# Replacements in an antibody Fv against a putative ribosomal protein

The target was a putative ribosomal protein from Bacillales.

Target sequence: MEDMKMSYDKVTQAKDRLIIGLKQAEKAMKSGKAREIVLAADIDSHIKVRLVNLAEELNIPYEMVDSKKRLGKACGIEVGTAVVAIRQ

Starting Fv, with each chain numbered sequentially: VH: EVQLVQSGAEVKKPGESLKISCQAFGYTSSSRSIEWIRQMPGQGLEWIGLIFLGDSHANYNENFKGQATLSADKSSSTAYLQWSSLKASDTAMYFCARREPSPWGRQYEFYWGQGTMVTVSS VL: DVVMTQTPLSLPVTPGEPASISCTSGQSSLDQDLSHNLHWYLQKPGQSPKLLIYKASKRASGVPDRFSGSGSGTDFTLKISRVEAEDVGVYFCSQYLRGRRTFGQGTKLEIK

Predicted starting complex, target first:
Amino acid sequence: MEDMKMSYDKVTQAKDRLIIGLKQAEKAMKSGKAREIVLAADIDSHIKVRLVNLAEELNIPYEMVDSKKRLGKACGIEVGTAVVAIRQ
Amino acid sequence: EVQLVQSGAEVKKPGESLKISCQAFGYTSSSRSIEWIRQMPGQGLEWIGLIFLGDSHANYNENFKGQATLSADKSSSTAYLQWSSLKASDTAMYFCARREPSPWGRQYEFYWGQGTMVTVSS
Amino acid sequence: DVVMTQTPLSLPVTPGEPASISCTSGQSSLDQDLSHNLHWYLQKPGQSPKLLIYKASKRASGVPDRFSGSGSGTDFTLKISRVEAEDVGVYFCSQYLRGRRTFGQGTKLEIK
């Protein structure tokens, strides 16, 4: 059983493999550079649906976490982020 | 429910170029990509590439880079495949296909067009 | 890129008997379990391919339960518990990975 702590830890441990932010993560997904994504549940529903639909279309695994603020912290930045991609 | 309608069959000579179309009908999702796949007579499936209709971002099979060009018209939900300098070995059925996304992976649909037969002969 | 290998390439079967088709994908060091990306299609004579099994084991809409998929990692199997005449056609596995789709060579299933 995965819990939310494991998803945040995965991001923290990925370090230089992170691709942070909506535009950059979507570009990485479309170009085939994203191995997986982690997205925050507390973002606008339109953005959430768009990211999940894109991940499903491209067969990219995805996980949700509860807070864009905490996700940004896990990425090592001072602002929140809606999504992060983890490259190969 | 989702329907992909392709342009009609074409007969070409070696050296000529090709442009075929695939128009999507029956909107049921936010999916924005169309894939192109070809099948030479009696042979298997070869992926050519895909294109996102919204921004025209395209991914190509490396074997067809320089020959195949994908383009899109977002307003008509139409994707185009162009093929430069056709050879007899490019004789094939050309399919377009579209994956319909389903949130959380609860459903998965993959629709294929009817195919466009392209015959390249002297 | 991931190379997909199907066996057998030709599969003559007596009606009512089971059939099994194997699909093996090449593996990069970063993609050890490819079941999420692995799909099966059936192309009946004179028709476009249609989705049969998705994500290795899930049946597409309208697919009879005599079709099942299994496997993990890089090795996948499609099974038909009792072959029917309408199952004739070419079966393809495919995988979408790193922005690219690849297909196996195809397995032509025929009734003896």

All structures were computed, as was each judgment that a replacement improved, reduced or maintained binding; nothing was measured.

## Heavy R32H

Heavy Arg32 in CDR-H1, which only grazed target Glu57, was replaced with histidine. The variant ranked about the same as the starting Fv, which remained the working design. Histidine also made only marginal contact with target Glu57, suggesting that the long, positive arginine side chain had contributed little here.

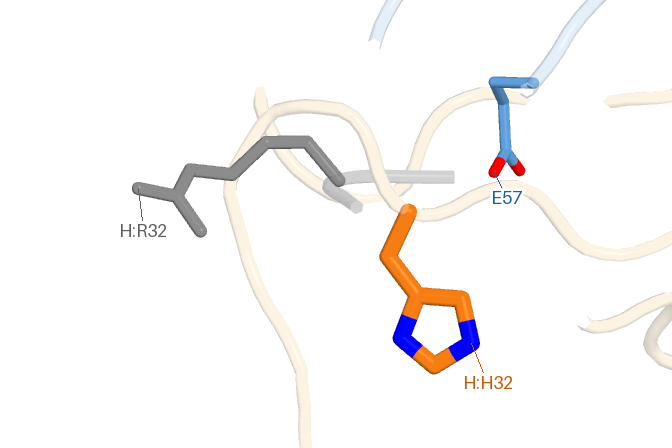
Heavy R32H beside target Glu57, with the old side chain in gray, the new one in orange and target residues in blue. Here and below, any dashes link polar atoms that lie close in one sampled model; a bond that most other predictions lack is treated as absent in the text.

## Light H36N

In CDR-L1, asparagine replaced light His36, a residue in faint contact with target Asn59. The modelled interaction became stronger, and the variant became the working design. Light Asn36 itself still only brushed target Asn59, but light Tyr96 now packed against that residue, and light Arg98 against target Arg35. The smaller side chain may have helped indirectly, by letting CDR-L3 settle closer to the target.

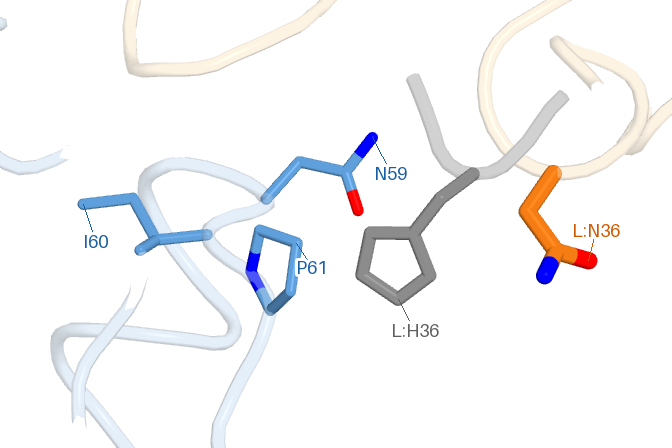
Light H36N with target Asn59, Ile60 and Pro61.

## Heavy N59D

Heavy Asn59 in CDR-H2, which hydrogen-bonded to the backbone of target Lys30, was changed to aspartate. The replacement was predicted to diminish binding and was not kept. Aspartate rested against target Ser31 without making the hydrogen bond, while heavy Phe52 gained contact with target Glu57. An asparagine amide can donate a hydrogen bond to a backbone carbonyl and a carboxylate cannot, which probably accounted for the loss.

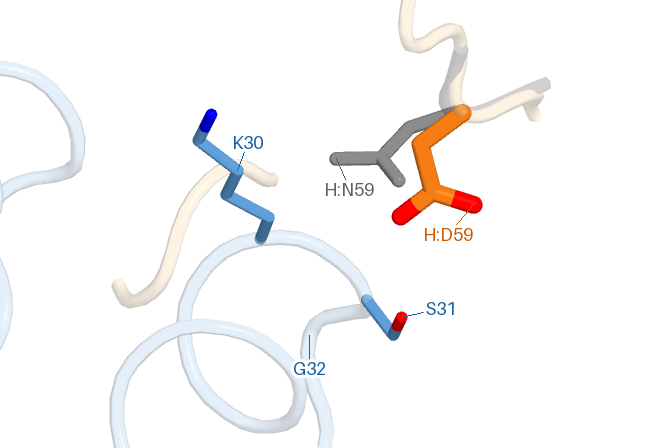
Heavy N59D near target Lys30, Ser31 and Gly32.

## Heavy D55R

Arginine was substituted for heavy Asp55, the CDR-H2 residue that formed a salt bridge with target Lys30. This variant ranked far worse than the working design and was discarded. It could not be placed reliably on the target, so its contacts were uncertain. The likely cause was the charge reversal, which would remove an attraction and set two positive side chains face to face.

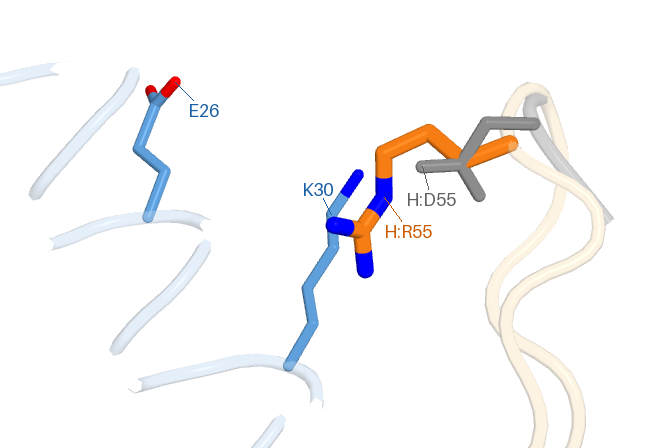
Heavy D55R, laid onto the earlier design's pose, with target Glu26 and Lys30.

## Heavy F52Y

Heavy Phe52 in CDR-H2 lay against target Lys30, Leu54 and Leu58, and was replaced with tyrosine. The modelled interaction became much weaker, so phenylalanine stayed. No dependable binding arrangement emerged for the variant. Tyrosine adds only a hydroxyl, but a patch formed by leucines and the hydrocarbon stem of a lysine may have offered that group neither room nor a polar partner.

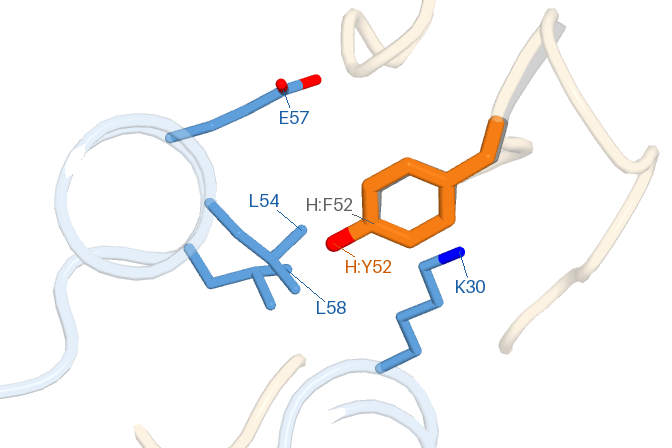
Heavy F52Y with target Lys30, Leu54, Glu57 and Leu58.

## Heavy F52N

Heavy Phe52, with its ring on target Lys30, Leu54 and Leu58, was next changed to asparagine. The variant was inferior by the score and was set aside. Asparagine retained none of that packing and just reached target Glu57. A short polar amide was presumably unable to cover the hydrophobic surface that the ring had buried.

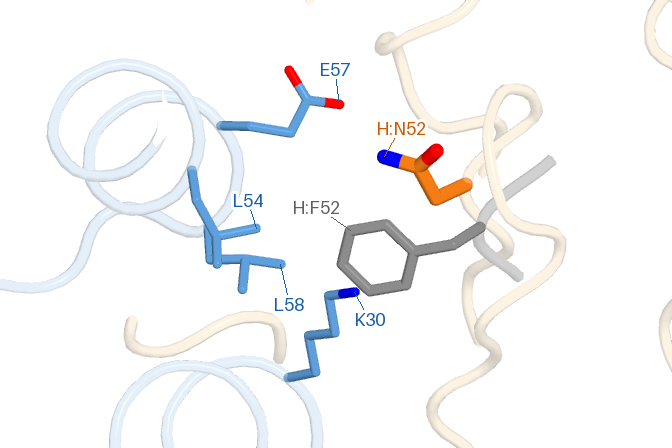
Heavy F52N beside target Lys30, Leu54, Glu57 and Leu58.

## Heavy F52D

Aspartate was also tried in place of heavy Phe52, facing the same lysine and leucines of the target. It was predicted to be very harmful, and the working design was unchanged. The new residue made no consistent contact with the target, even with the nearby lysine. Together, the three replacements suggested that this site favored a large, wholly nonpolar side chain.

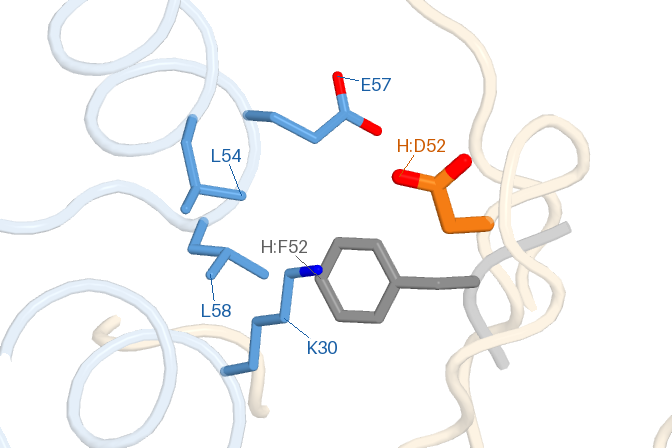
Heavy F52D near target Lys30, Leu54, Glu57 and Leu58.

## Heavy P103R

Heavy Pro103 in CDR-H3, which had no stable contact with the target, was replaced with arginine. The replacement was predicted to boost binding and joined light H36N in the working design. Arginine lightly touched target Asn53 and Glu56, and heavy Pro101 began to pack against the latter. A positive charge near the glutamate may have helped, as may freeing the backbone from proline's ring, although no salt bridge appeared.

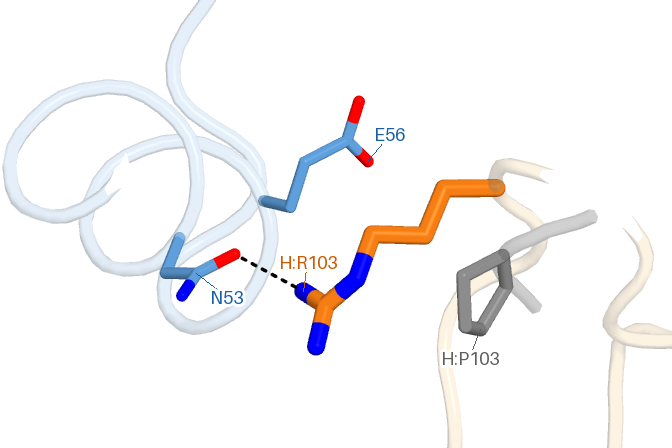
Heavy P103R with target Asn53 and Glu56.

## Heavy R98A

At the base of CDR-H3, heavy Arg98 formed a salt bridge with target Glu57 and was shortened to alanine. The variant ranked worse and was dropped. Alanine made no lasting target contact, and heavy Arg99 lost its hydrogen bond to the backbone of target Glu56. Target Glu57 instead gained a hydrogen bond from heavy Tyr27 and a salt bridge with heavy Arg99, while the backbone of light Asn36 bonded to target Asn59. These new contacts apparently did not make up for the original arrangement.

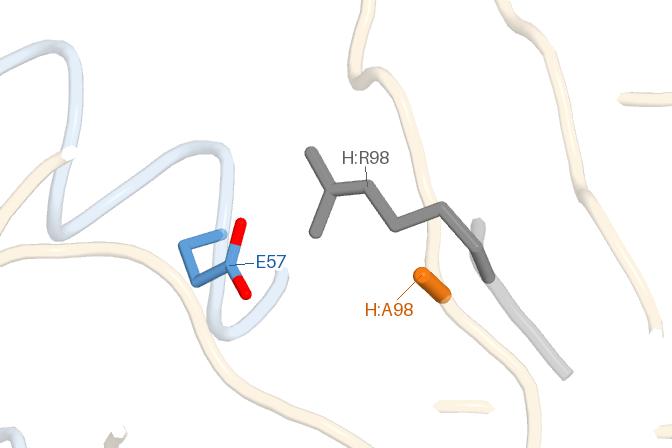
Heavy R98A beside target Glu57.

## Light N37A

Light Asn37 in CDR-L1, which hydrogen-bonded to target Asn59 in the working design, was changed to alanine. This variant was superior by the score and was carried forward with the two earlier replacements. Alanine scarcely touched target Asn59, so the contacts did not explain the gain. One possibility is that a smaller side chain left more room for this target loop to lie along the light chain.

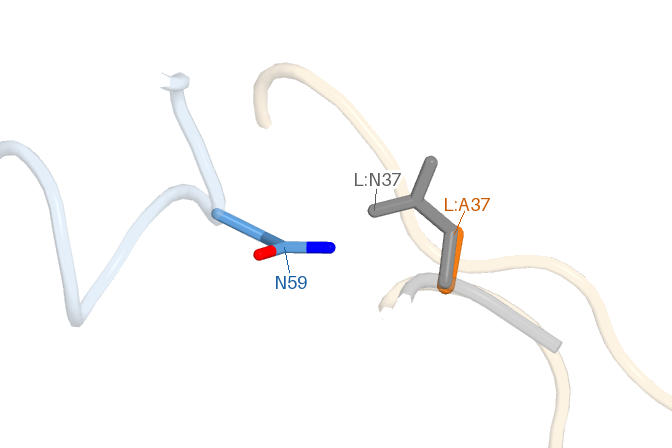
Light N37A with target Asn59.

## Heavy P101H

Histidine replaced heavy Pro101, the CDR-H3 residue resting against target Glu56. The replacement was predicted to be harmless but offered no clear gain, and it was not adopted. Histidine preserved the packing and added a hydrogen bond to target Glu57. That glutamate already had polar partners on the heavy chain, so another may have been worth little.

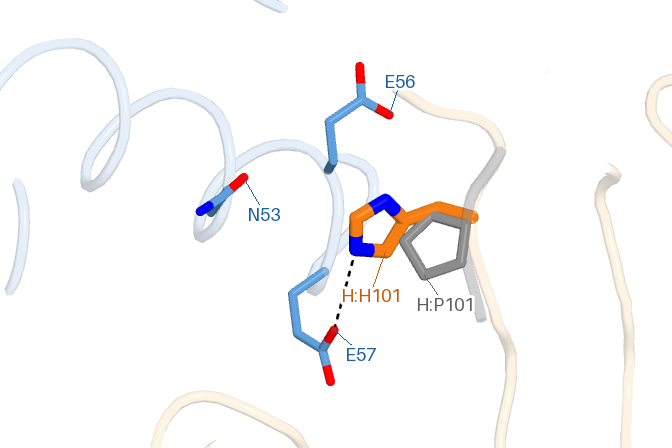
Heavy P101H near target Asn53, Glu56 and Glu57.

## Light G99Y

Light Gly99 in CDR-L3 shared a backbone-to-backbone hydrogen bond with target Leu58 and was replaced with tyrosine. Predicted binding diminished sharply, and glycine was retained. Tyrosine packed against target Met29, Gly32, Ala34 and Ile60 and hydrogen-bonded to the backbone of that alanine, but the Fv shifted. Heavy His57 gained contact with target Lys27, yet both it and heavy Asn59 lost their bonds to the backbone of target Lys30. The salt bridge from heavy Arg98 to target Glu57 also broke. The bulky ring could probably fit only by displacing the heavy chain's contacts.

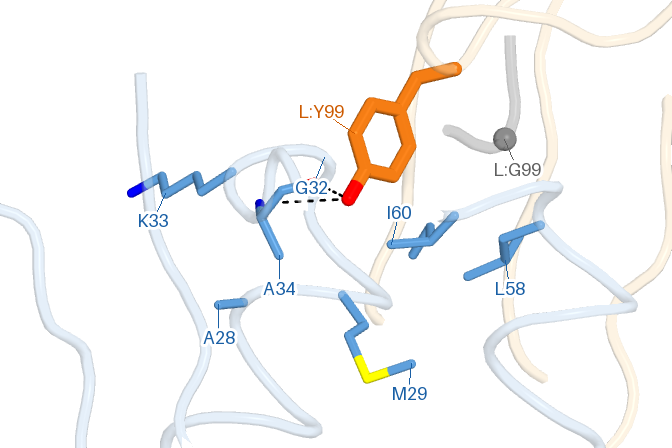
Light G99Y with target residues including Met29, Gly32, Ala34, Leu58 and Ile60.

## Heavy N59D in the later working design

Aspartate was again substituted for heavy Asn59, now with heavy P103R and light N37A present. The asparagine had kept its hydrogen bond to the backbone of target Lys30. The variant ranked far worse and was rejected. The Fv moved, leaving aspartate in slight contact with target Asn53. Light Leu30 and light Arg98 lost their hydrogen bonds with target Arg35, and the two like-charged arginines separated. As before, the missing hydrogen-bond donor was a plausible cause.

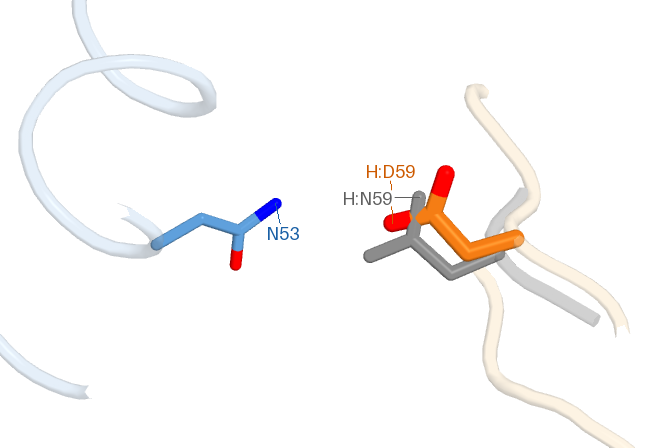
Heavy N59D near target Asn53, with the old binder laid onto the new pose.

## Heavy S33F

Heavy Ser33 in CDR-H1 packed against target Glu57 and hydrogen-bonded to it through both backbone and side chain. When it was replaced with phenylalanine, the modelled interaction became weaker, so serine was kept. The ring touched target Glu57, but neither hydrogen bond survived. Heavy Arg32 gained a salt bridge to that glutamate, and light Leu30 lost its backbone bond to target Arg35. A small hydroxyl-bearing residue likely suited the carboxylate better than a nonpolar ring did.

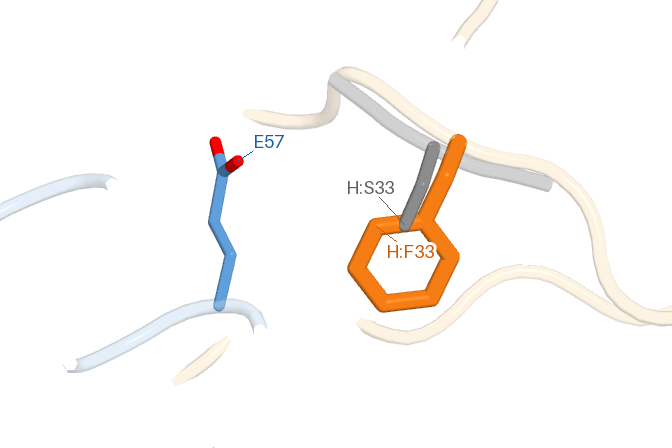
Heavy S33F beside target Glu57.

## Heavy S29E

Heavy Ser29 in CDR-H1 had no persistent target contact and was changed to glutamate. The variant ranked about level with the working design and was not taken forward. Glutamate did not engage the target either, consistent with a position outside the interface. The backbone bond from light Leu30 to target Arg35 disappeared at no evident cost.

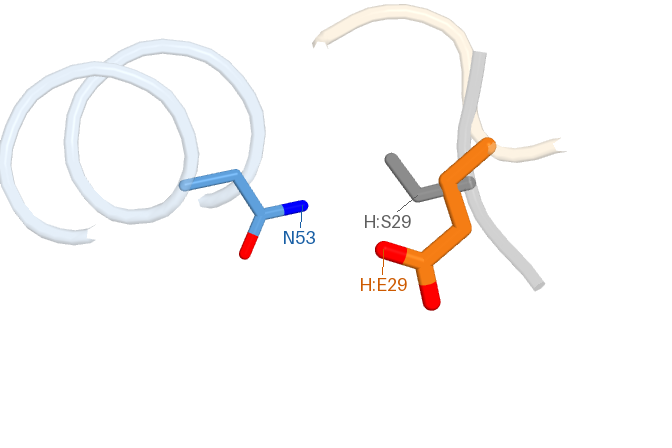
Heavy S29E with target Asn53.

## Light D31S

Serine replaced light Asp31, a CDR-L1 residue that only skimmed target Arg35. Predicted binding was essentially unchanged, and aspartate stayed. Serine had no regular contact with the target; heavy Arg103 gained packing against target Glu56, and light Leu30 again lost its bond to target Arg35. Despite their opposite charges, light Asp31 and target Arg35 seemed too loosely associated to matter much.

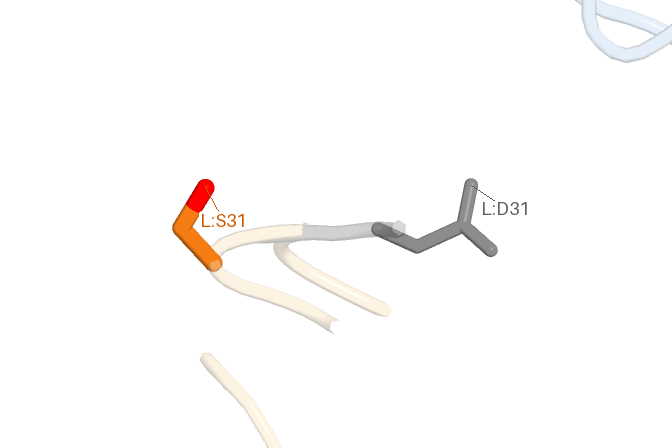
Light D31S, with the old binder laid onto the new pose and no target residue close enough to be drawn.

## Light N36S

Light Asn36, whose backbone now hydrogen-bonded to target Asn59, was changed to serine. The two designs were comparable by the score, and asparagine was retained. Serine made the same bond, and heavy Arg103 gained contact with target Glu56. Because the bond came from the main chain, either small polar residue could probably serve where the larger histidine had done less well.

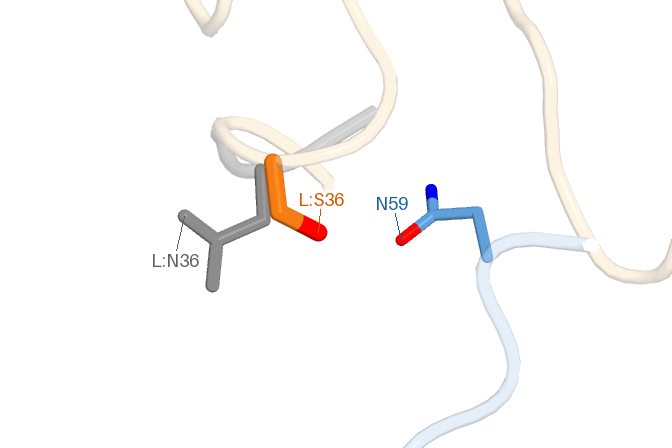
Light N36S beside target Asn59.

## Heavy P101Y

Heavy Pro101 in CDR-H3, still packed against target Glu56, was replaced with tyrosine. The modelled interaction stayed about as strong, and the working design was left as it was. Tyrosine made only glancing contact with target Glu56. Since histidine had also been tolerated, the exact packing at this position appeared to matter little.

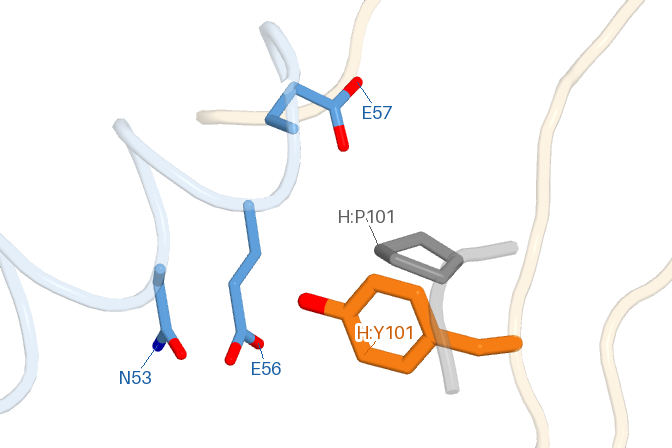
Heavy P101Y with target Asn53, Glu56 and Glu57.

## Light H36N, heavy P103R and light N37A together

The best design overall carried light H36N, heavy P103R and light N37A. It ranked far better than the starting Fv, and its interface was predicted with confidence.

Final Fv: VH: EVQLVQSGAEVKKPGESLKISCQAFGYTSSSRSIEWIRQMPGQGLEWIGLIFLGDSHANYNENFKGQATLSADKSSSTAYLQWSSLKASDTAMYFCARREPSRWGRQYEFYWGQGTMVTVSS VL: DVVMTQTPLSLPVTPGEPASISCTSGQSSLDQDLSNALHWYLQKPGQSPKLLIYKASKRASGVPDRFSGSGSGTDFTLKISRVEAEDVGVYFCSQYLRGRRTFGQGTKLEIK

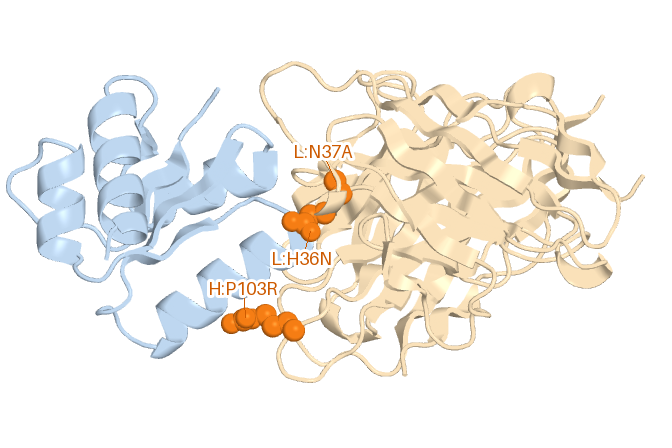
The whole final complex, with the target in pale blue, the Fv in pale orange and the side chains that differ from the start as orange spheres.

The predictions favored a binder that covered the helical patch of target Lys30, Leu54 and Leu58 with a nonpolar ring, supplied by heavy Phe52. Beside it, they favored an acidic residue at heavy position 55 for the charge of target Lys30, and an amide at heavy position 59 for its backbone. Target Glu57 was best served by a small hydrogen-bonding residue at heavy position 33 and a positive one at heavy position 98. Arginine was preferred to proline at heavy position 103, where it finally lay against target Val52.

On the light chain, the predictions favored compact side chains near target Asn59: asparagine or serine at position 36 and alanine at position 37. They also favored glycine over tyrosine at light position 99, where the backbone paired with target Leu58. Light Tyr96, light Arg98, heavy His57 and heavy Arg99 added hydrogen bonds to the target backbone, although none was tested by replacement.

The replacements to avoid, according to the predictions, were polar groups at heavy position 52, charge reversal at heavy 55, a carboxylate at heavy 59, loss of the arginine at heavy 98, and bulky rings at heavy 33 or light 99. Those tried at heavy positions 29, 32 and 101 and light position 31 made little difference. Added contacts alone did not ensure stronger predicted binding, particularly when they displaced existing hydrogen bonds and salt bridges.